How does a small helical protein hold on to a surface that is greasy in the middle and charged around it? This site on the target, a Gamma-glutamylcyclotransferase family protein, sets that problem. Leucines, an alanine and a phenylalanine offer a water-shy patch, while glutamates and arginines nearby call for partners of opposite charge. A binder has to satisfy both with neighboring side chains.

The binder here is a 94-residue minibinder, and most of its contacts come from its first helix. All binding results below, like the structures themselves, come out of a model; nothing has been measured in a laboratory.

Target sequence: MTDRSLPFFVYGTLRPGQRNHAHFLGGHCARIQPAVLPGALLHEGPGYPYLVADPDPRRRVHGELVTVRPGEFAQVLAALDLLEECRPDGSGLYVRRPLPVTVTTADSSTDTGATGTPGPGPTEQVTAWVYLAGPDEAARLRANPAPIASGSWPDPR

Starting design, the first reference: NDEDERLLQVLITRAERLILRILFKGRWDEDDDEKAEELLREFEEFYAEEKERPEEEGEESQEELIREILKAMRAFKKALKWLKKKLKKKSEEN

Modelled complex:
């Protein structure tokens, strides 16, 4: 009935400060941590990025690990799957996969004042839900790539 | 309510993505027709469901949501028409 309750790795329009964050994640997050996804390549799309798996583990995508507030996971998951046009058979615009993501120490959260709650530490791998380009878009991107070399969207240059 | 506003944003976002993908591709495929019609049906169903919902609580926000759904649906239809004309004109130039 329900998928596992995991954090989400966000790298595009769902990132804090990007256009879909407030509507879909605003007020629903218990924690947001800087993170990287290895073995993936970020491509420029028409106003939003695509993420594609890549066999080179040195290719990395930068984003945030978002932990949803207790009791709100099913609601958030359903809304994000609708937004990303996911289908159970994997034929949608995006597909959702559980992937290992590494929490980084580059953020300013080293002394946030939160006490007692053990979250993932620096360099810890965490399994997260990740939305990747669906099969049609992945094939188009392999044939006509638009890589974002920085691995960050929006591209800082 | 918040769920309805999120659903409207979902439909608007999916409409924008479809238009942008077709424009980026530079061509209109039969799959695009199916996707556009499916999305229009989802707008129409959302509109119909909101219009049938009782106004027992004096909700001005329900009327505002209905207006926003109609506005988004009309804008999407206009964008689809514009895009079909643009791609036909581009094809004739080549």
């Amino acid at each position: 009935m329900t998928d596992r309750s995991l954090p989400f790795f966000v790298y595009g329009t769902l990132r804090p400060g990007q256009r879909n964050h407030a509507h879909f994640l605003g007020g629903h997050c218990a924690r947001i941590q800087p993170a990287v996804l290895p073995g993936a390549l970020l491509h420029e799309g028409p106003g939003y990025p695509y993420l594609v798996a890549d066999p080179d583990p040195r290719r990395r995508v930068h984003g945030e690990l978002v932990t949803v507030r207790p009791g709100e996971f099913a609601q958030v998951l359903a809304a994000l799957d609708l937004l990303e046009e996911c289908r159970p058979d994997g034929s949608g615009l995006y597909v959702r996969r559980p992937l290992p993501v590494t929490v980084t120490t580059a953020d300013s959260s080293t002394d946030t004042g939160a006490t007692g709650t053990p979250g993932p530490g620096p360099t810890e791998q965490v399994t997260a839900w990740v939305y990747l380009a669906g099969p049609d878009e992945a094939a188009r991107l392999r044939a006509n790539p638009a890589p974002i070399a920085s691995g960050s969207w929006p591209d800082p240059r | 309510n918040d769920e309805d506003e999120r659903l409207l944003q979902v439909l608007i976002t999916r409409a924008e993505r479809l238009i942008l993908r077709i424009l980026f591709k530079g061509r209109w495929d039969e799959d695009d027709d199916e996707k556009a019609e499916e999305l229009l049906r989802e707008f129409e169903e959302f509109y119909a469901e909101e219009k049938e919902r009782p106004e027992e609580e004096g909700e001005e926000s329900q009327e505002e949501l209905i207006r926003e759904i109609l506005k988004a649906m009309r804008a999407f239809k206009k964008a689809l028409k514009w895009l079909k004309k643009k791609l036909k004109k581009k094809s004739e130039e080549n």

## Tyr10, Phe17, His20 and Glu24

What if four residues of helix 1 change together: tyrosine in place of Val10, phenylalanine in place of Arg17, histidine in place of Leu20 and glutamate in place of Phe24?

Predicted binding is weaker, and the starting design remains the reference. There, Arg17 forms a salt bridge with the target's Glu84, hydrogen-bonds to the backbone of its Leu83 and lies against Tyr48 and Leu93. Val10 touches the target's Phe24, Leu82 and Leu83, and Leu20 meets Pro46. The model gives no reliable placement for the new design. Phenylalanine cannot form Arg17's salt bridge, a likely part of the loss, but the four mutations cannot be separated.

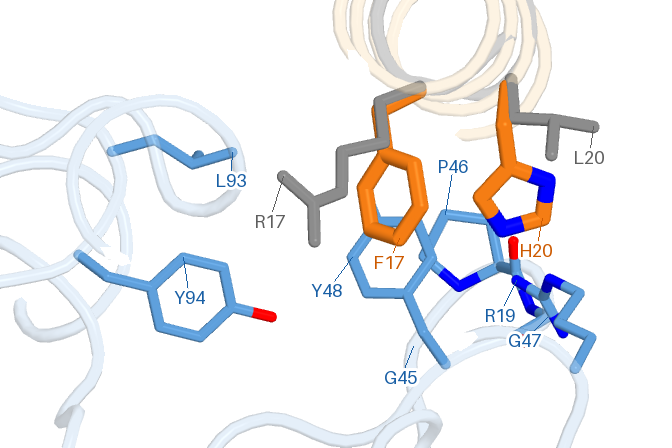
Phenylalanine in place of Arg17 and histidine in place of Leu20, laid onto the earlier design's pose, with the old side chains gray, the new ones orange and target residues including Pro46, Tyr48 and Leu93 blue. These views use one predicted model apiece and draw its polar contacts as dashes; a bond that most other predictions lack is treated as absent in the text.

## Met6

Does methionine do better than Arg6, near the start of helix 1?

Computed binding goes up, and methionine at position 6 joins the reference. Arg6 only grazes the target's His23, Phe24, His28 and Gln75. Met6 settles against Phe24 and Ala79 instead, and the binder's own Phe24 now reaches the target's Pro46. The likely reason is that an uncharged, greasy side chain suits these water-shy neighbors better than a charged one.

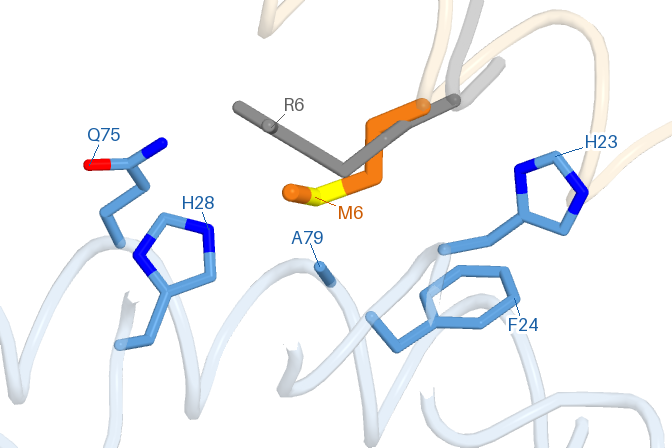
Methionine in place of Arg6, with target residues His23, Phe24, His28, Gln75 and Ala79.

## Phe6, Arg10, Gln13 and Ile38

What follows from phenylalanine in place of Met6, arginine in place of Val10, glutamine in place of Thr13 and isoleucine in place of Glu38, which sits on helix 2?

Predicted binding is much weaker, so none of the four is kept. In the reference, Val10 and Thr13 rest on the leucine patch, and Glu38 forms a salt bridge with the target's Arg87. The new design has no trustworthy pose to compare. One plausible cost is that isoleucine has no charge with which to hold Arg87, though the blame cannot be divided among the mutations.

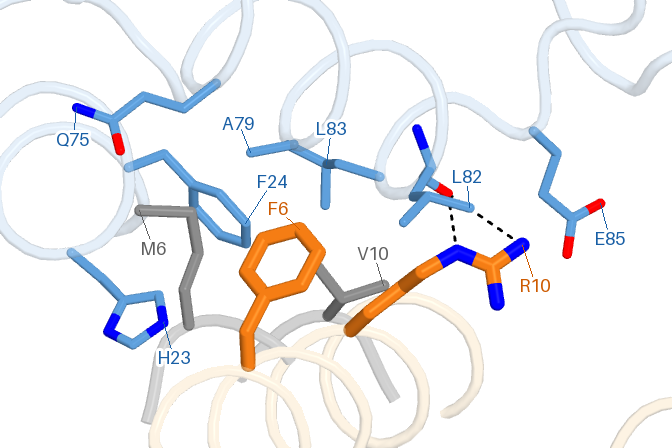
Phenylalanine in place of Met6 and arginine in place of Val10, near target residues Phe24, Ala79, Leu82 and Leu83.

## Met14

Can methionine take over from Arg14, which lies against the target's Glu85 from the middle of helix 1?

Computed binding goes down, and Arg14 stays. Methionine touches the same glutamate, so the contact list alone does not show the loss. A reasonable inference is that methionine, with neither a charge nor a good hydrogen-bonding group, has little to offer an acidic residue.

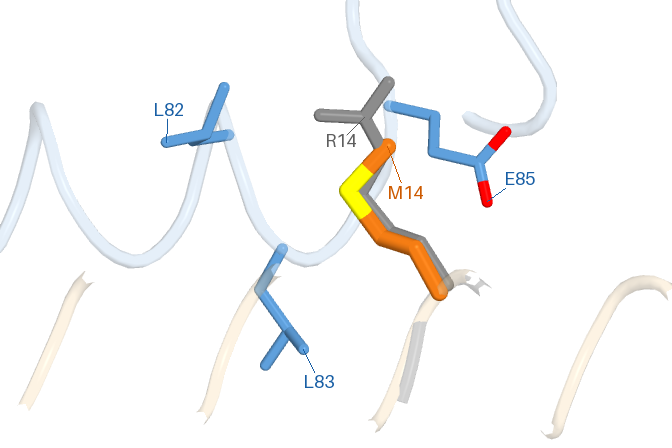
Methionine in place of Arg14, with target residues Leu82, Leu83 and Glu85.

## Gln14

And if the replacement for Arg14 is glutamine, which is uncharged but polar?

Predicted binding is roughly unchanged, and the reference keeps Arg14. Gln14 still lies against Glu85 and adds a hydrogen bond to the backbone of the target's Leu82. Elsewhere, the binder's Lys35 gains a salt bridge with Glu85. These gains may make up for the lost positive charge.

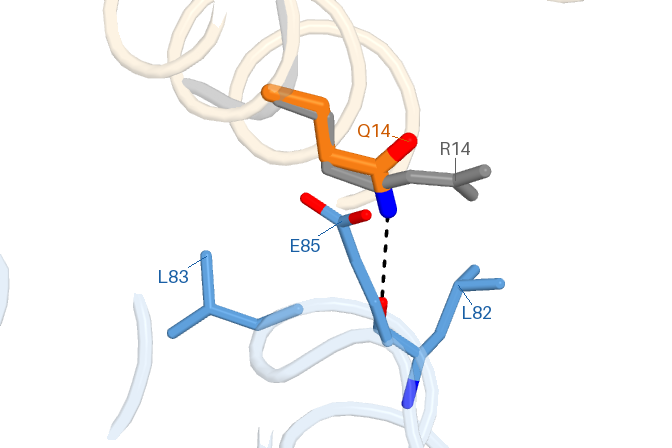
Glutamine in place of Arg14, with target residues Leu82, Leu83 and Glu85.

## Glu9, Gln14, Leu21 and Thr24

How does the same glutamine fare at position 14 when it comes with glutamate in place of Gln9, leucine in place of Arg21 and threonine in place of Phe24?

This time predicted binding is reduced, and the reference stands. Before the change, Gln9 touches the target's His23 and Phe24, Arg21 pairs with Glu85 and lies against Leu93, and the binder's Phe24 meets Pro46. No dependable pose shows what replaces them. Since glutamine at 14 is neutral alone, the other mutations probably matter more; leucine, for one, cannot keep Arg21's salt bridge.

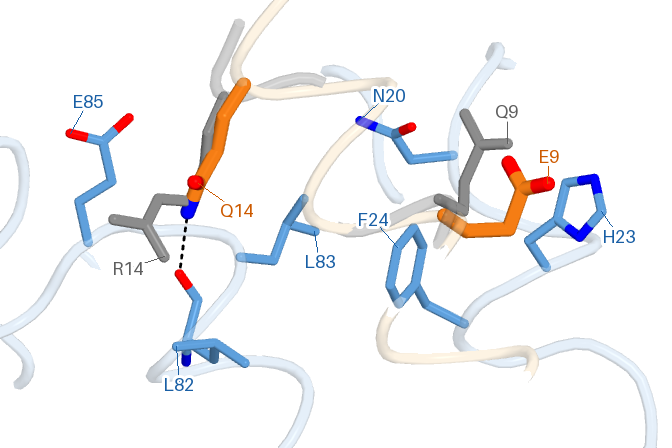
Glutamate in place of Gln9 and glutamine in place of Arg14, near target residues His23, Phe24, Leu82 and Glu85.

## Tyr20

Would tyrosine serve better than Leu20, which meets the target's Pro46 from the far half of helix 1?

It does not in the model: computed binding goes down, and Leu20 is retained. Both side chains touch Pro46, so the contacts leave the drop unexplained. Tyrosine's greater bulk may fit less comfortably here, but that is only a guess.

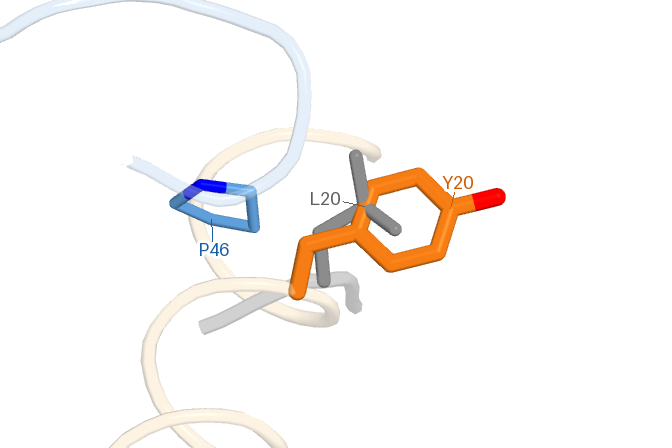
Tyrosine in place of Leu20, with the target's Pro46.

## Ala9, Met14, Lys20 and Gly61

What is the effect of alanine in place of Gln9, methionine in place of Arg14, lysine in place of Leu20 and, on helix 3, glycine in place of Ser61?

Predicted binding is much weaker, and the reference does not change. Gln9, Arg14 and Leu20 all touch the target beforehand, while Ser61 has no steady contact with it. The model cannot place this design reliably. Methionine at 14 is already unfavorable alone, though by less than this; alanine's short side chain may also give up Gln9's reach to His23 and Phe24.

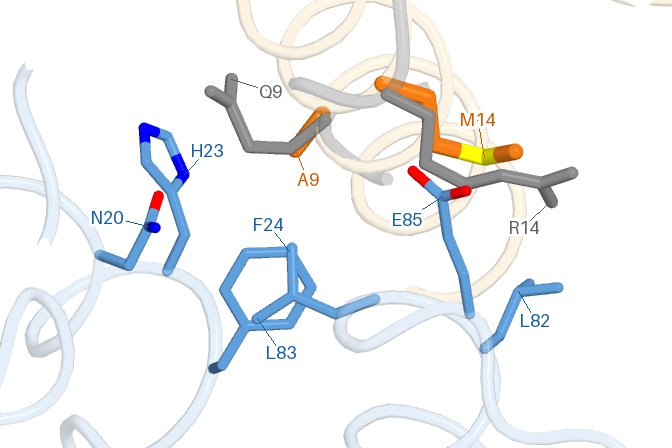
Alanine in place of Gln9 and methionine in place of Arg14, near target residues His23, Phe24, Leu82 and Glu85.

## Lys17

Arg17 is central to the interface. Is lysine, with the same charge, an adequate stand-in?

Computed binding is weaker, so arginine remains. Lys17 preserves the salt bridge with Glu84, the hydrogen bond to the backbone of Leu83 and the contact with Tyr48. What disappears is the contact with the target's Leu93. The larger head group of arginine probably covers more of this surface, so positive charge alone does not replace it.

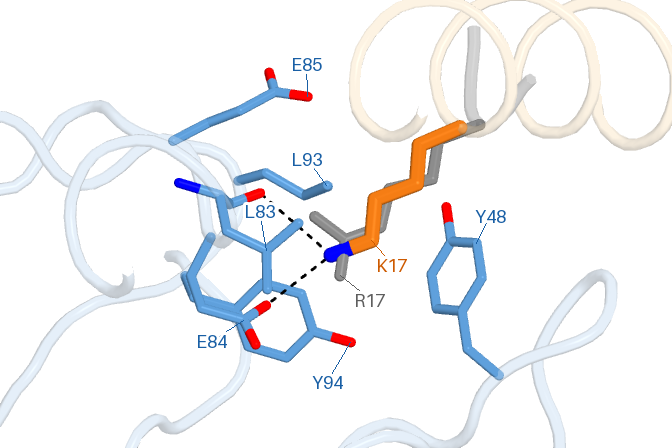
Lysine in place of Arg17, with target residues Tyr48, Leu83, Glu84 and Leu93.

## Lys14

Does lysine, another positive side chain, work in place of Arg14?

Predicted binding is reduced, and Arg14 stays in the reference. Lys14 keeps its charge and still lies against Glu85, so the listed contacts do not account for the result. Taken with the neutral glutamine, it suggests that positive charge is neither required nor sufficient at this position.

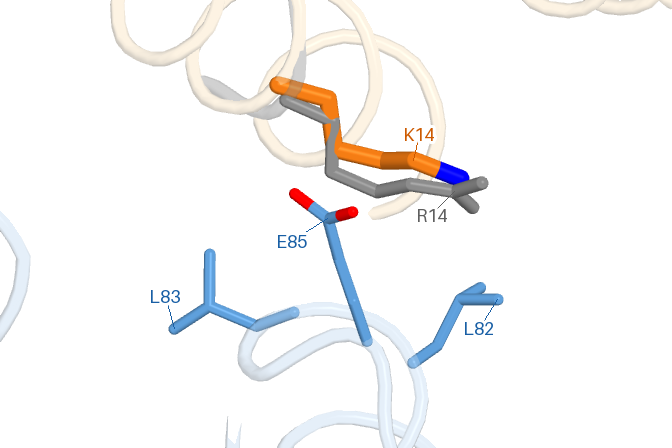
Lysine in place of Arg14, with target residues Leu82, Leu83 and Glu85.

## Ile13

What does isoleucine do in place of Thr13, which rests on the target's Leu83?

Computed binding goes up, and Ile13 is carried forward. It keeps the contact with Leu83 and adds one with the target's Arg19. Isoleucine is greasier and slightly larger than threonine, which probably suits the side of a leucine.

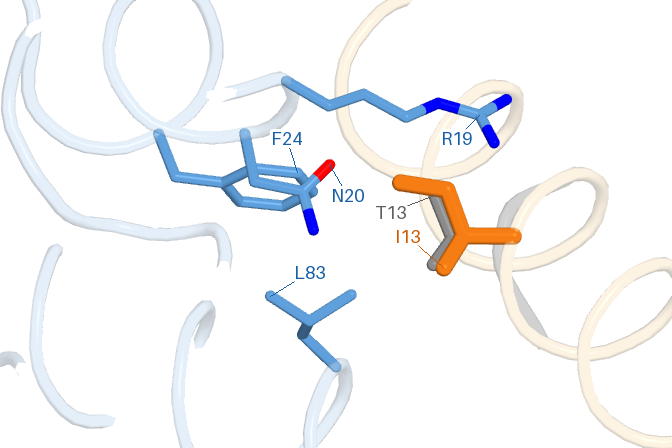
Isoleucine in place of Thr13, with target residues Arg19, Asn20, Phe24 and Leu83.

## Leu10

Val10 sits among the target's Phe24, Leu82 and Leu83. Does leucine, one carbon larger, fill that space better?

Predicted binding is much weaker, and Val10 is kept. Leucine touches the same three residues, but Gln9 loses its contact with the target's Phe24 and Arg17 loses its salt bridge with Glu84. The likely explanation is crowding: the extra bulk seems to disturb neighboring contacts.

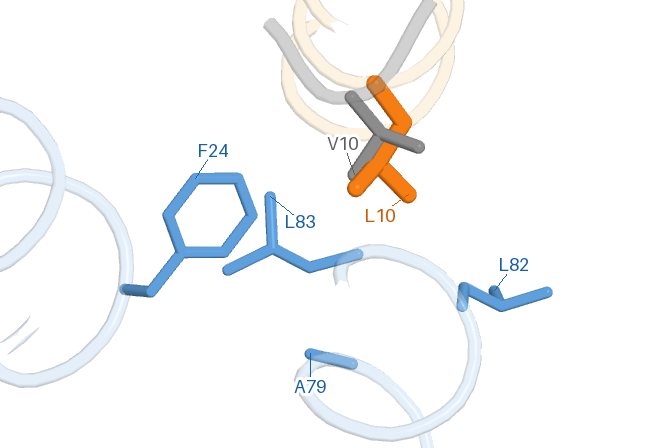
Leucine in place of Val10, with target residues Phe24, Ala79, Leu82 and Leu83.

## Ala10

Then what of alanine in place of Val10, a step down in size?

Predicted binding is improved, and Ala10 enters the reference. It still touches Phe24, Leu82 and Leu83. Around it, the binder's Asp2 gains a hydrogen bond to His28, Leu7 reaches Leu82 and Ile13 reaches Asn20. A smaller side chain may let the helix sit better against the target, which fits the poor result with leucine.

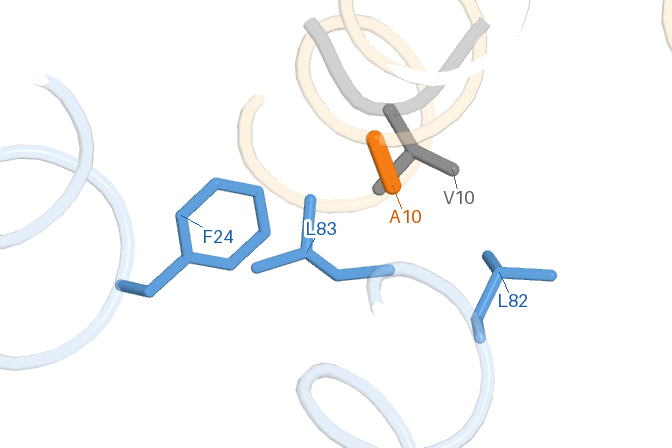
Alanine in place of Val10, with target residues Phe24, Leu82 and Leu83.

## His21

Can histidine replace Arg21, which pairs with the target's Glu85 and lies against Leu93?

Computed binding goes down sharply, and Arg21 stays. His21 merely brushes Pro46, Glu137 and Arg140. Arg14 picks up a salt bridge with Glu85, yet this does not rescue the design. Histidine is shorter and usually mostly uncharged, so it is a poor substitute for arginine beside an acid.

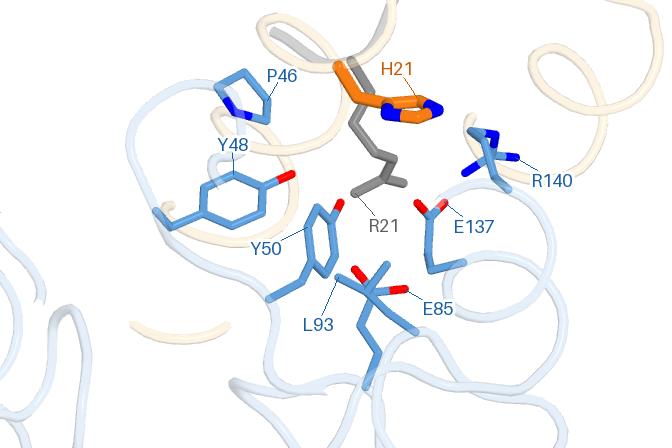
Histidine in place of Arg21, with target residues Pro46, Glu85, Leu93, Glu137 and Arg140.

## Ala2, Pro3, Asp7 and Asn16

What if alanine goes in place of Asp2, proline in place of Glu3, aspartate in place of Leu7 and asparagine in place of Glu16?

Predicted binding is much weaker, and all four are dropped. In the reference, Asp2 hydrogen-bonds to His28 and Gln75, Glu3 touches Gln75, Leu7 rests on Leu82 and Glu16 forms a salt bridge with Arg19. The new pose is too uncertain to read. Placing a charged aspartate where Leu7 meets a leucine is a likely cost, but its share is unknown.

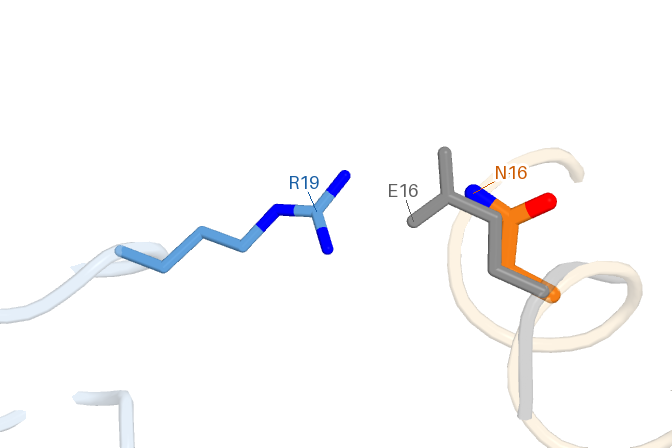
Asparagine in place of Glu16, laid onto the earlier design's pose, with the target's Arg19.

## Tyr11, Lys20, Lys23 and Val66

How does the reference respond to tyrosine in place of Leu11, lysine in place of both Leu20 and Leu23, and valine in place of Ile66 on helix 3?

Predicted binding is stronger, and all four mutations are carried forward. Tyr11 gains a contact with the target's Leu82 where Leu11 has none that is steady, and Arg21 now lies against Tyr48. There are costs: Met6 loses its contact with the target's Phe24, and Lys20 sits near Arg19, a like charge. Positions 23 and 66 have no steady contact before or after. Tyr11's new contact may help, but no single mutation can claim the gain.

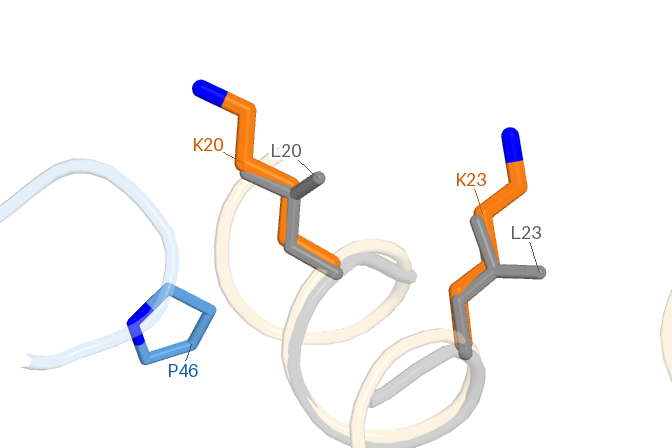
Lysine in place of Leu20 and Leu23, with the target's Pro46.

## Leu3

Does leucine improve on Glu3, which touches the target's Gln75 near the start of helix 1?

Computed binding is about the same, and the reference keeps Glu3. Leu3 touches Gln75 too. Met6 regains the target's Phe24 while Arg21 loses Tyr48, a trade that may explain the even result.

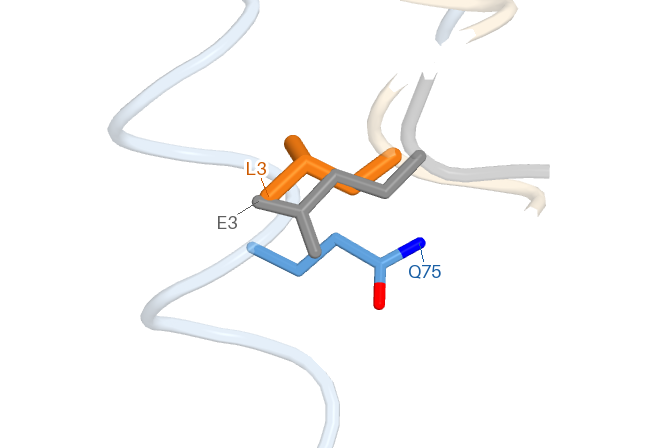
Leucine in place of Glu3, with the target's Gln75.

## The design that remains

Which design comes out on top? The one with Met6, Ala10, Tyr11, Ile13, Lys20, Lys23 and Val66. Its predicted binding is far stronger than that of the starting design, and the model is confident of its interface.

Final design: NDEDEMLLQAYIIRAERLIKRIKFKGRWDEDDDEKAEELLREFEEFYAEEKERPEEEGEESQEELVREILKAMRAFKKALKWLKKKLKKKSEEN

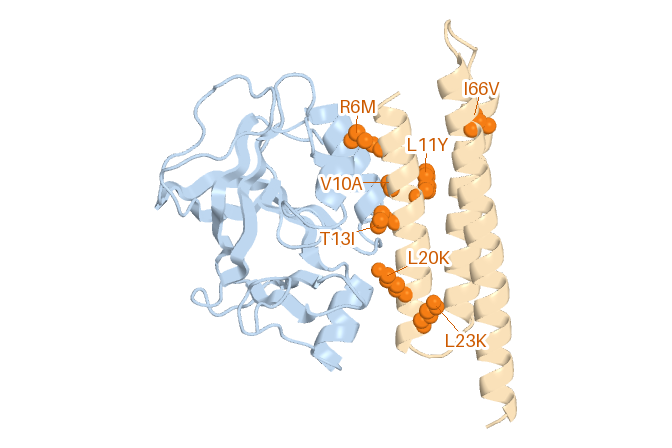
The whole final complex, with the target pale blue, the binder pale orange and the side chains that differ from the start shown as orange spheres.

## What this target wants from a binder

Which positions carry the interface? Mainly those along one face of helix 1. The predictions favor greasy side chains where it meets the target's Phe24, Ala79, Leu82 and Leu83: methionine at 6 and isoleucine at 13, with Leu7 alongside. Position 10 wants something small. Alanine does better than valine, leucine is much worse, and tyrosine and arginine appear only in groups that fail.

Where the target turns acidic, at Glu84 and Glu85, the predictions favor arginine at 17 and 21. Lysine at 17 and histidine at 21 are both weaker. Position 14 accepts arginine or glutamine, but not methionine or lysine to the same degree.

Glu16 and Glu38 face the target's Arg19 and Arg87, so acids make sense there, although their replacements were tested only in groups. Gln9 is also best left alone on similarly mixed evidence. Position 3 tolerates glutamate or leucine, and position 20 accepts lysine within a successful group, while tyrosine there is weaker.

What is best avoided is bulk at position 10 and the loss of arginine beside the glutamates. A preserved contact is no guarantee either: several weaker designs touch the same residues as the reference.